The target was a NadR/Ttd14 AAA domain-containing protein from Actinomycetes.

Target sequence: MIVAVEGPSAAGKTTWCAQQHLPTVAEYSPTGREPDDSEPSRQGAYWVEVNSGRWREAVALERQGSRIVLCDSDPLKLHYSWSLARIGAAPWSRFDHELRWVRAAFAAGRLGLADLVLVAVPSPEVLRRQKVGDSSRRRRSFDLHLRLREPLREWYSALDAVGPGRVVWSFPAPGVPTSVGVRARRSDSDLLDRLVANLPARGEPISDHARP

Starting minibinder: SERAKKYIDSADKEDLAYFALAIYYRLIDDEPGISEERRSELKAGASKALDNMTIEEIRKKLKEIPYN

The predicted pose of the binder on its target:
């Protein structure tokens, strides 16, 4: 079973993953050579290659006999480019090109949806408590994580709506839920397309506190 | 598989080029006994080769590949 663990650094996903004592595919580490928004097709190809590599590592660990493989961040990192566009921090063309590459990777069996996603969306209060050691780097990280909370919730709410039982909204203290198993079609392009279709429209304001 | 064959027949040229590249990248990733540097070179070569192909040449190449 491939289990993605997703959330901002304030959610403690890396610490939680380590505490499980399970095979874990590490989060991407920046190299300083990442493509920028000047070439959105090449940028999309780069990130999908990174994501497909992490997916391939997870599948390899599973084939080697691991019943549960953790991914520290979802290998399908498409939610990040969508969330950046959603808040106006990146162009929609970045997301559009990345989505085309993701769909091709799904069709090729190089990338898929995790069987289960554990998602933590910390409250603004939790994020403020973790603003210790006020550096400009931590301030920028805090501000971005605060702005990305709602888009992250919107993405995984869309996944939950089209794939019931795929999302758990916590890092469970007992560990990975045992009631979920391996899905039959991890690289299902139709499920991916339904997820994207279930997202808020591009002109729709971000809802944060106006709902009952 | 049948899913891949359906995609090959229905995709426009841009999507088919993305799919072809994804398939060749998978084949390069699965190749045993080569370095990561060599994998990067082969992927760059595949990307360049596909830029010069027509949609029908891409379809022909893709139909020759066994799919799992």

All structures and all effects of substitutions were predicted by computation rather than measured.

The first design carried K43E, and its predicted binding got worse. Binder Lys43, in helix 3, had formed a salt bridge with target Glu49 while lying near target Arg110. Glutamate may have been repelled by Glu49, but the variant could not be placed reliably on the target. The starting sequence remained the template, the best design so far.

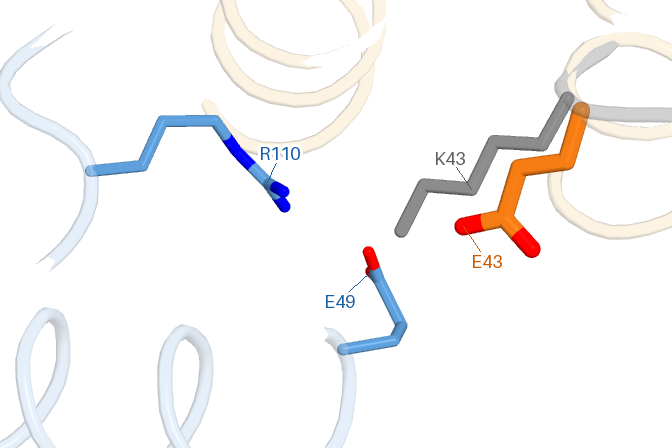
K43E is overlaid on the earlier pose, with the old side chain gray, the new one orange, and target Glu49 and Arg110 blue. The close-ups each come from a single predicted structure, whose polar contacts are dashed; the text counts only contacts that most of the models share.

It seemed that Y18F left predicted affinity lower. Binder Tyr18, in helix 2, had rested against target Arg100 and Trp101. Removing only its hydroxyl made the binding mode uncertain, which those contacts did not explain.

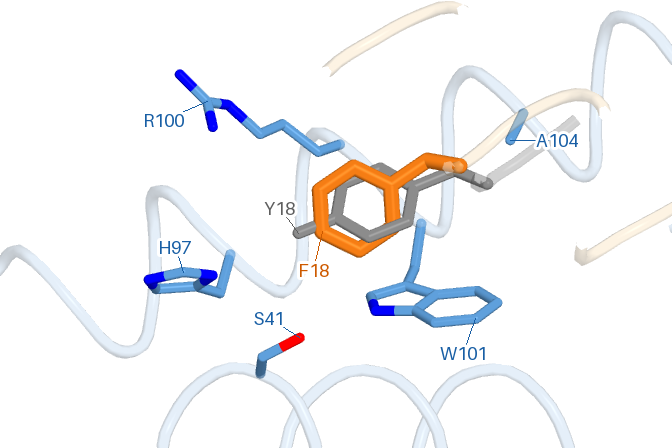
Y18F is shown with target His97, Arg100 and Trp101.

The Y18E variant's modelled grip was looser than the template's. Glutamate might have paired with target Arg100, but it gave up the ring lying against that residue and Trp101, and no dependable arrangement emerged.

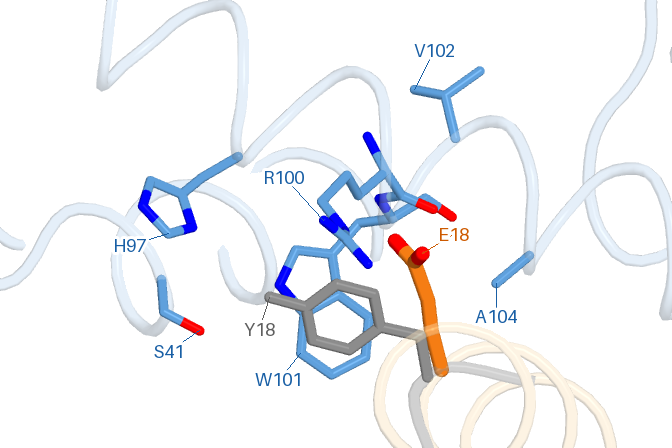
Y18E is overlaid on the earlier pose near target His97, Arg100 and Trp101.

Given I23Y, the binder was expected to bind about as well, so the template stood. Binder Ile23, in helix 2, had touched target Ala108, whereas tyrosine found no lasting partner and the binder shifted. Its Phe19 reached target Ala104, while its Ala22 left Ala104 and its Tyr25 left target Glu49 and Arg110, both meeting target Trp101. These gains and losses apparently balanced.

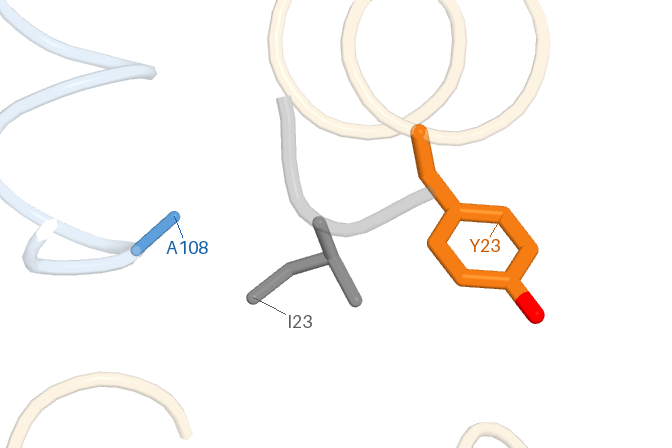
I23Y is shown with target Ala108.

Within the binder, Y18W decreased computed affinity. The larger ring may have fitted poorly where tyrosine had met target Arg100 and Trp101, although the complex was too uncertain to show this.

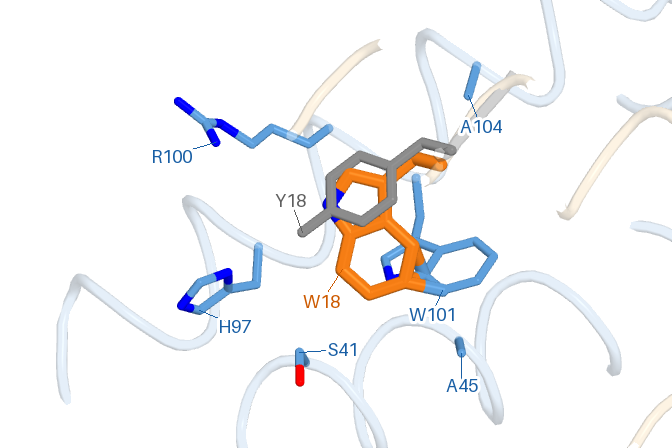
Y18W is shown with target His97, Arg100 and Trp101.

When it came to K43A, predicted binding stayed about where it was, and the substitution was not kept. Alanine could not form lysine's salt bridge to target Glu49, and the binder's placement became unclear. The result suggested that the bridge contributed little overall.

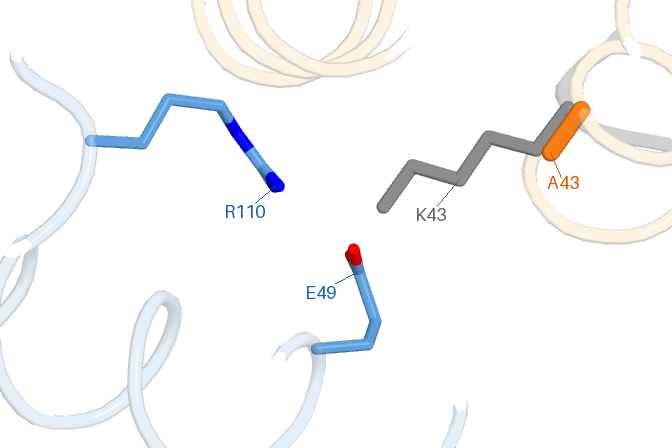
K43A is overlaid on the earlier pose beside target Glu49 and Arg110.

K43L appeared to leave computed affinity lower, with no well-defined complex. Alanine had also removed the bridge to target Glu49, so that loss alone was an unlikely cause. A larger hydrophobic group perhaps suited the charged surroundings poorly.

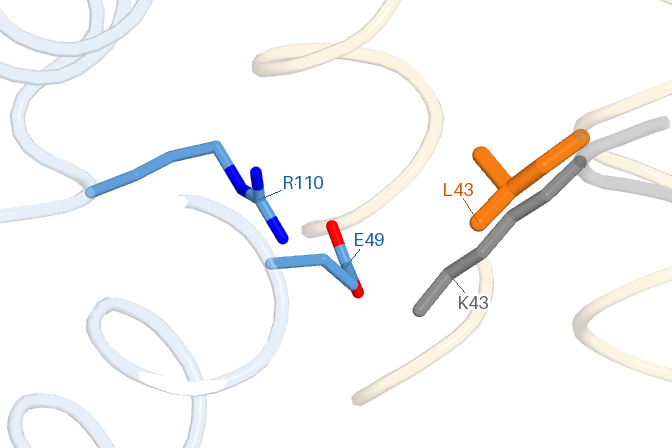
K43L is overlaid on the earlier pose beside target Glu49 and Arg110.

The D29Y design's predicted hold was looser than the template's. Binder Asp29, in helix 2, had formed a salt bridge with target Arg110 and a backbone hydrogen bond with target Arg56, despite lying near the target's acidic Glu49. Tyrosine gave no trustworthy pose, possibly because it removed a negative charge suited to the arginines.

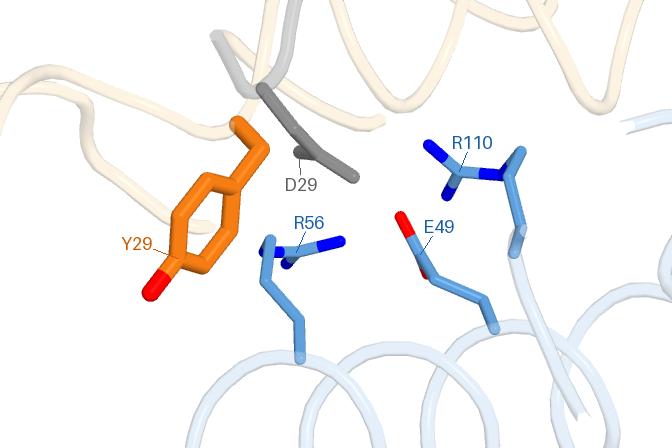
D29Y is shown with target Glu49, Arg56 and Arg110.

With Y18D, the binder was expected to bind worse, and its position was unresolved. Like glutamate, the short, charged aspartate was probably a poor replacement for a ring against target Arg100 and Trp101.

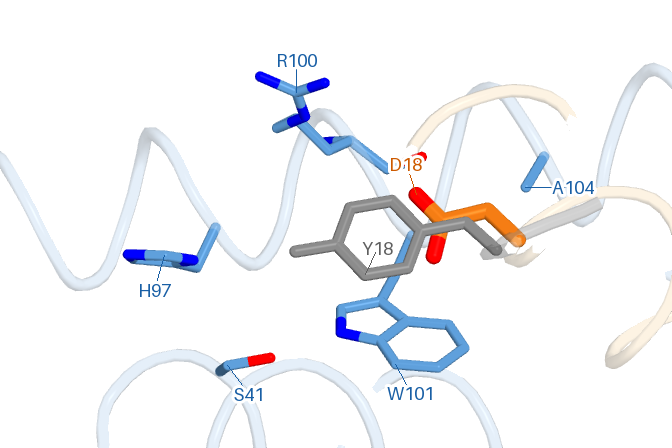
Y18D is overlaid on the earlier pose near target His97, Arg100 and Trp101.

The Y25E substitution decreased predicted affinity. Binder Tyr25, in helix 2, had leaned on target Glu49 and Arg110. The variant's contacts could not be established, but loss of aromatic surface and repulsion from Glu49 were both plausible causes.

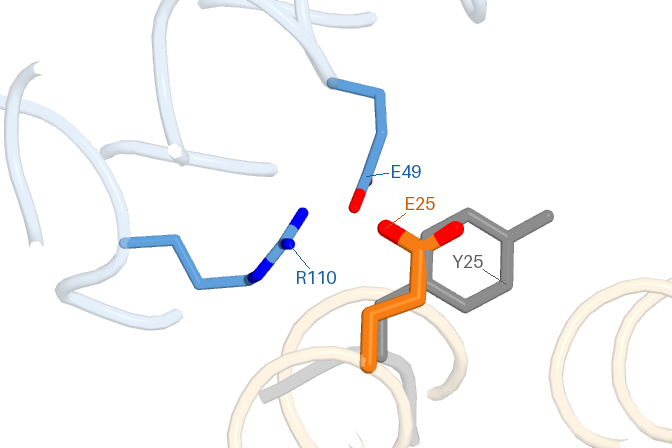
Y25E is overlaid on the earlier pose beside target Glu49 and Arg110.

In the case of L21K, modelled binding got better, and this design became the template. Lysine, in helix 2, lay against target Trp101 as leucine had, while binder Asp29 lost its backbone hydrogen bond to target Arg56. Lysine can offer an aromatic ring both a hydrocarbon stem and a positive charge, but the contacts did not establish why it helped.

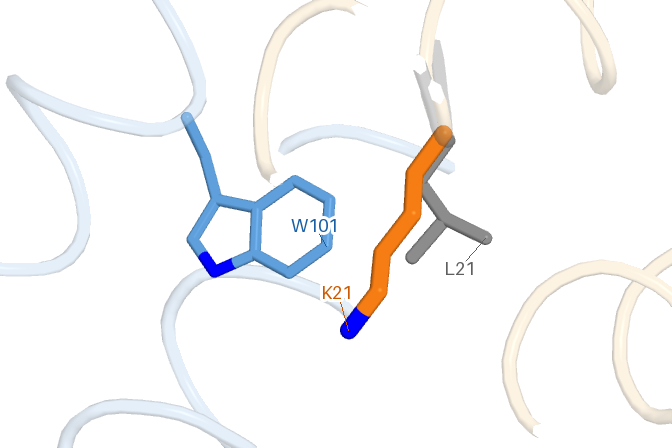
L21K is shown with target Trp101.

A4I seemed to leave predicted affinity higher, and it joined L21K in the template. Binder Ala4, in helix 1, had made no consistent target contact, and isoleucine only grazed target Ala107. Binder Arg3 also lost a salt bridge to target Asp188, so the contacts offered little explanation for the gain.

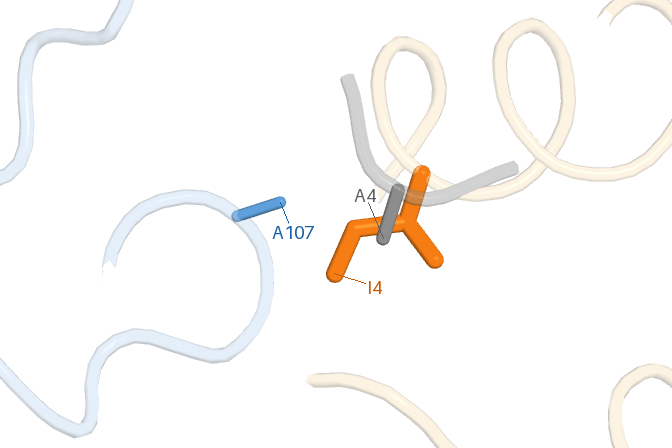
A4I is shown with target Ala107.

The A22Y variant's computed grip was far tighter than before, and it became the template. Binder Ala22, in helix 2, had touched only target Ala104. Tyrosine kept that contact, reached target Val48, Trp101, Ala105, Ala108 and Arg110, and formed hydrogen bonds with Ser52 and Arg110. It apparently filled a largely nonpolar hollow while satisfying polar groups at the edge.

Elsewhere, binder Tyr7 met target Ala107, binder Phe19 met target Ala104, and binder Tyr18 gained a hydrogen bond to target His97. Binder Ile23 left target Ala108, and binder Tyr25 left target Glu49 and Arg110.

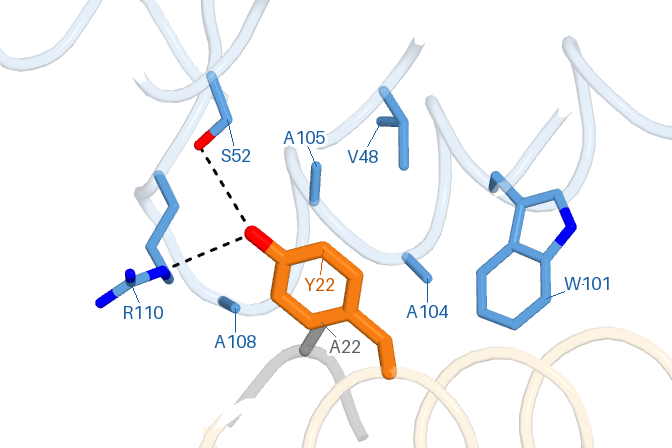
A22Y is shown with target Val48, Ser52, Trp101, Ala104, Ala105, Ala108 and Arg110.

Given Y18Q, the binder was predicted to bind much as before, and the template kept tyrosine. Glutamine still lay against target Arg100 and Trp101, though the hydrogen bond to target His97 disappeared, as did binder Glu14's packing against Arg100. A neutral polar side chain may have sufficed, or binder Tyr22 may have made this position more tolerant. The earlier replacements had used a different template, so these explanations could not be separated.

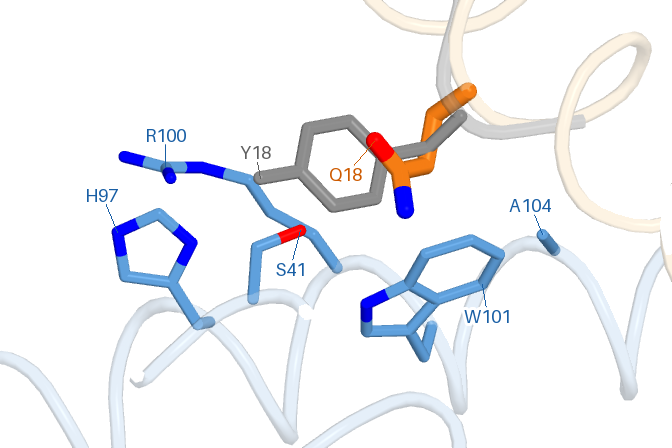
Y18Q is shown with target His97, Arg100 and Trp101.

Within the binder, Y22N greatly decreased modelled affinity. Asparagine retained contact with target Ala104 and Ala105 and a hydrogen bond to Arg110, but lost Val48, Ser52, Trp101 and Ala108. Several neighbouring contacts reverted to their pattern before A22Y, and binder Tyr25 left target Trp101. A small polar group evidently could not replace tyrosine's bulk and reach.

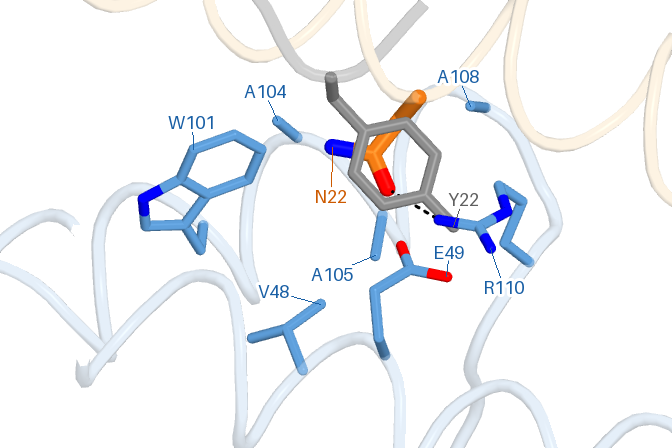
Y22N is shown with target Val48, Trp101, Ala104, Ala105 and Arg110.

As for E14L, predicted binding stayed roughly level, and the template was unchanged. Binder Glu14, in helix 2, had both packed against target Arg100 and formed a salt bridge with it. Leucine preserved only the packing, suggesting that the charge was dispensable.

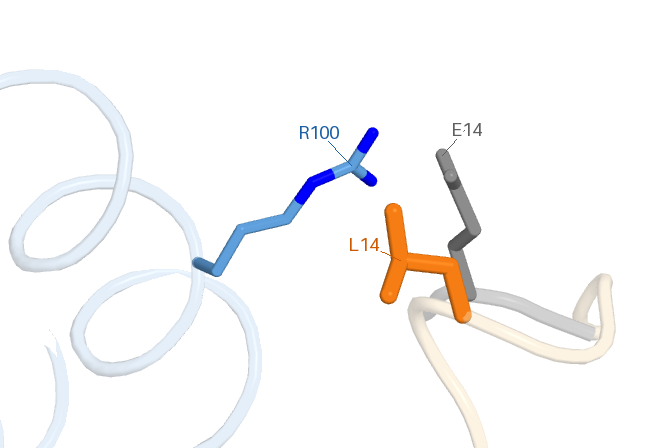
E14L is shown with target Arg100.

It seemed that R3S left computed affinity about where it was, and it was not adopted. Binder Arg3, in helix 1, had merely brushed target Ser187 and Asp188, so little was apparently lost when serine made no persistent contact.

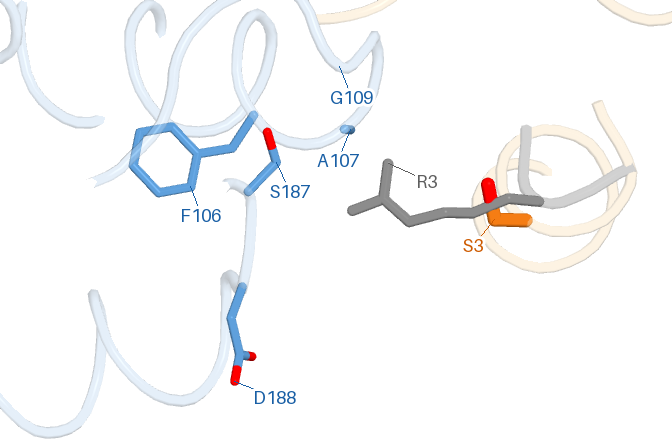
R3S is shown with target Ala107, Ser187 and Asp188.

The best design overall was A4I+L21K+A22Y, which had a confidently modelled interface and was predicted to bind far better than the start.

Final sequence: SERIKKYIDSADKEDLAYFAKYIYYRLIDDEPGISEERRSELKAGASKALDNMTIEEIRKKLKEIPYN

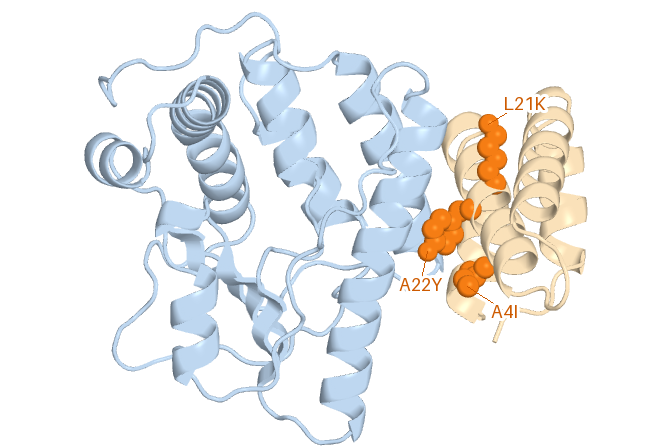
The final complex is shown with the target pale blue, the binder pale orange, and side chains differing from the start as orange spheres.

The predictions favored a binder that laid helix 2 across the target's helical surface around Trp101 and the alanines at 104, 105, 107 and 108. The strongest preference was for tyrosine at binder position 22, combining broad packing with hydrogen bonds to target Ser52 and Arg110. Lysine at binder position 21 and isoleucine at 4 were also favored, for less evident reasons. The binder's aromatic Tyr7 and Phe19 covered target alanines, its Tyr18 met Arg100 and Trp101, and its Tyr25 met Ala45 and Trp101. Binder Glu14, Asp15 and Arg26 paired with target Arg100, Arg103 and Glu49, respectively, although positions 7, 15, 19 and 26 were never varied.

With binder Tyr22 present, the predictions tolerated serine at 3, leucine at 14 and glutamine at 18. They strongly disfavored the small alanine or asparagine at 22. In the starting binder, they also argued against acidic residues, phenylalanine or tryptophan at 18, glutamate at 25, tyrosine at 29, and glutamate or leucine at 43.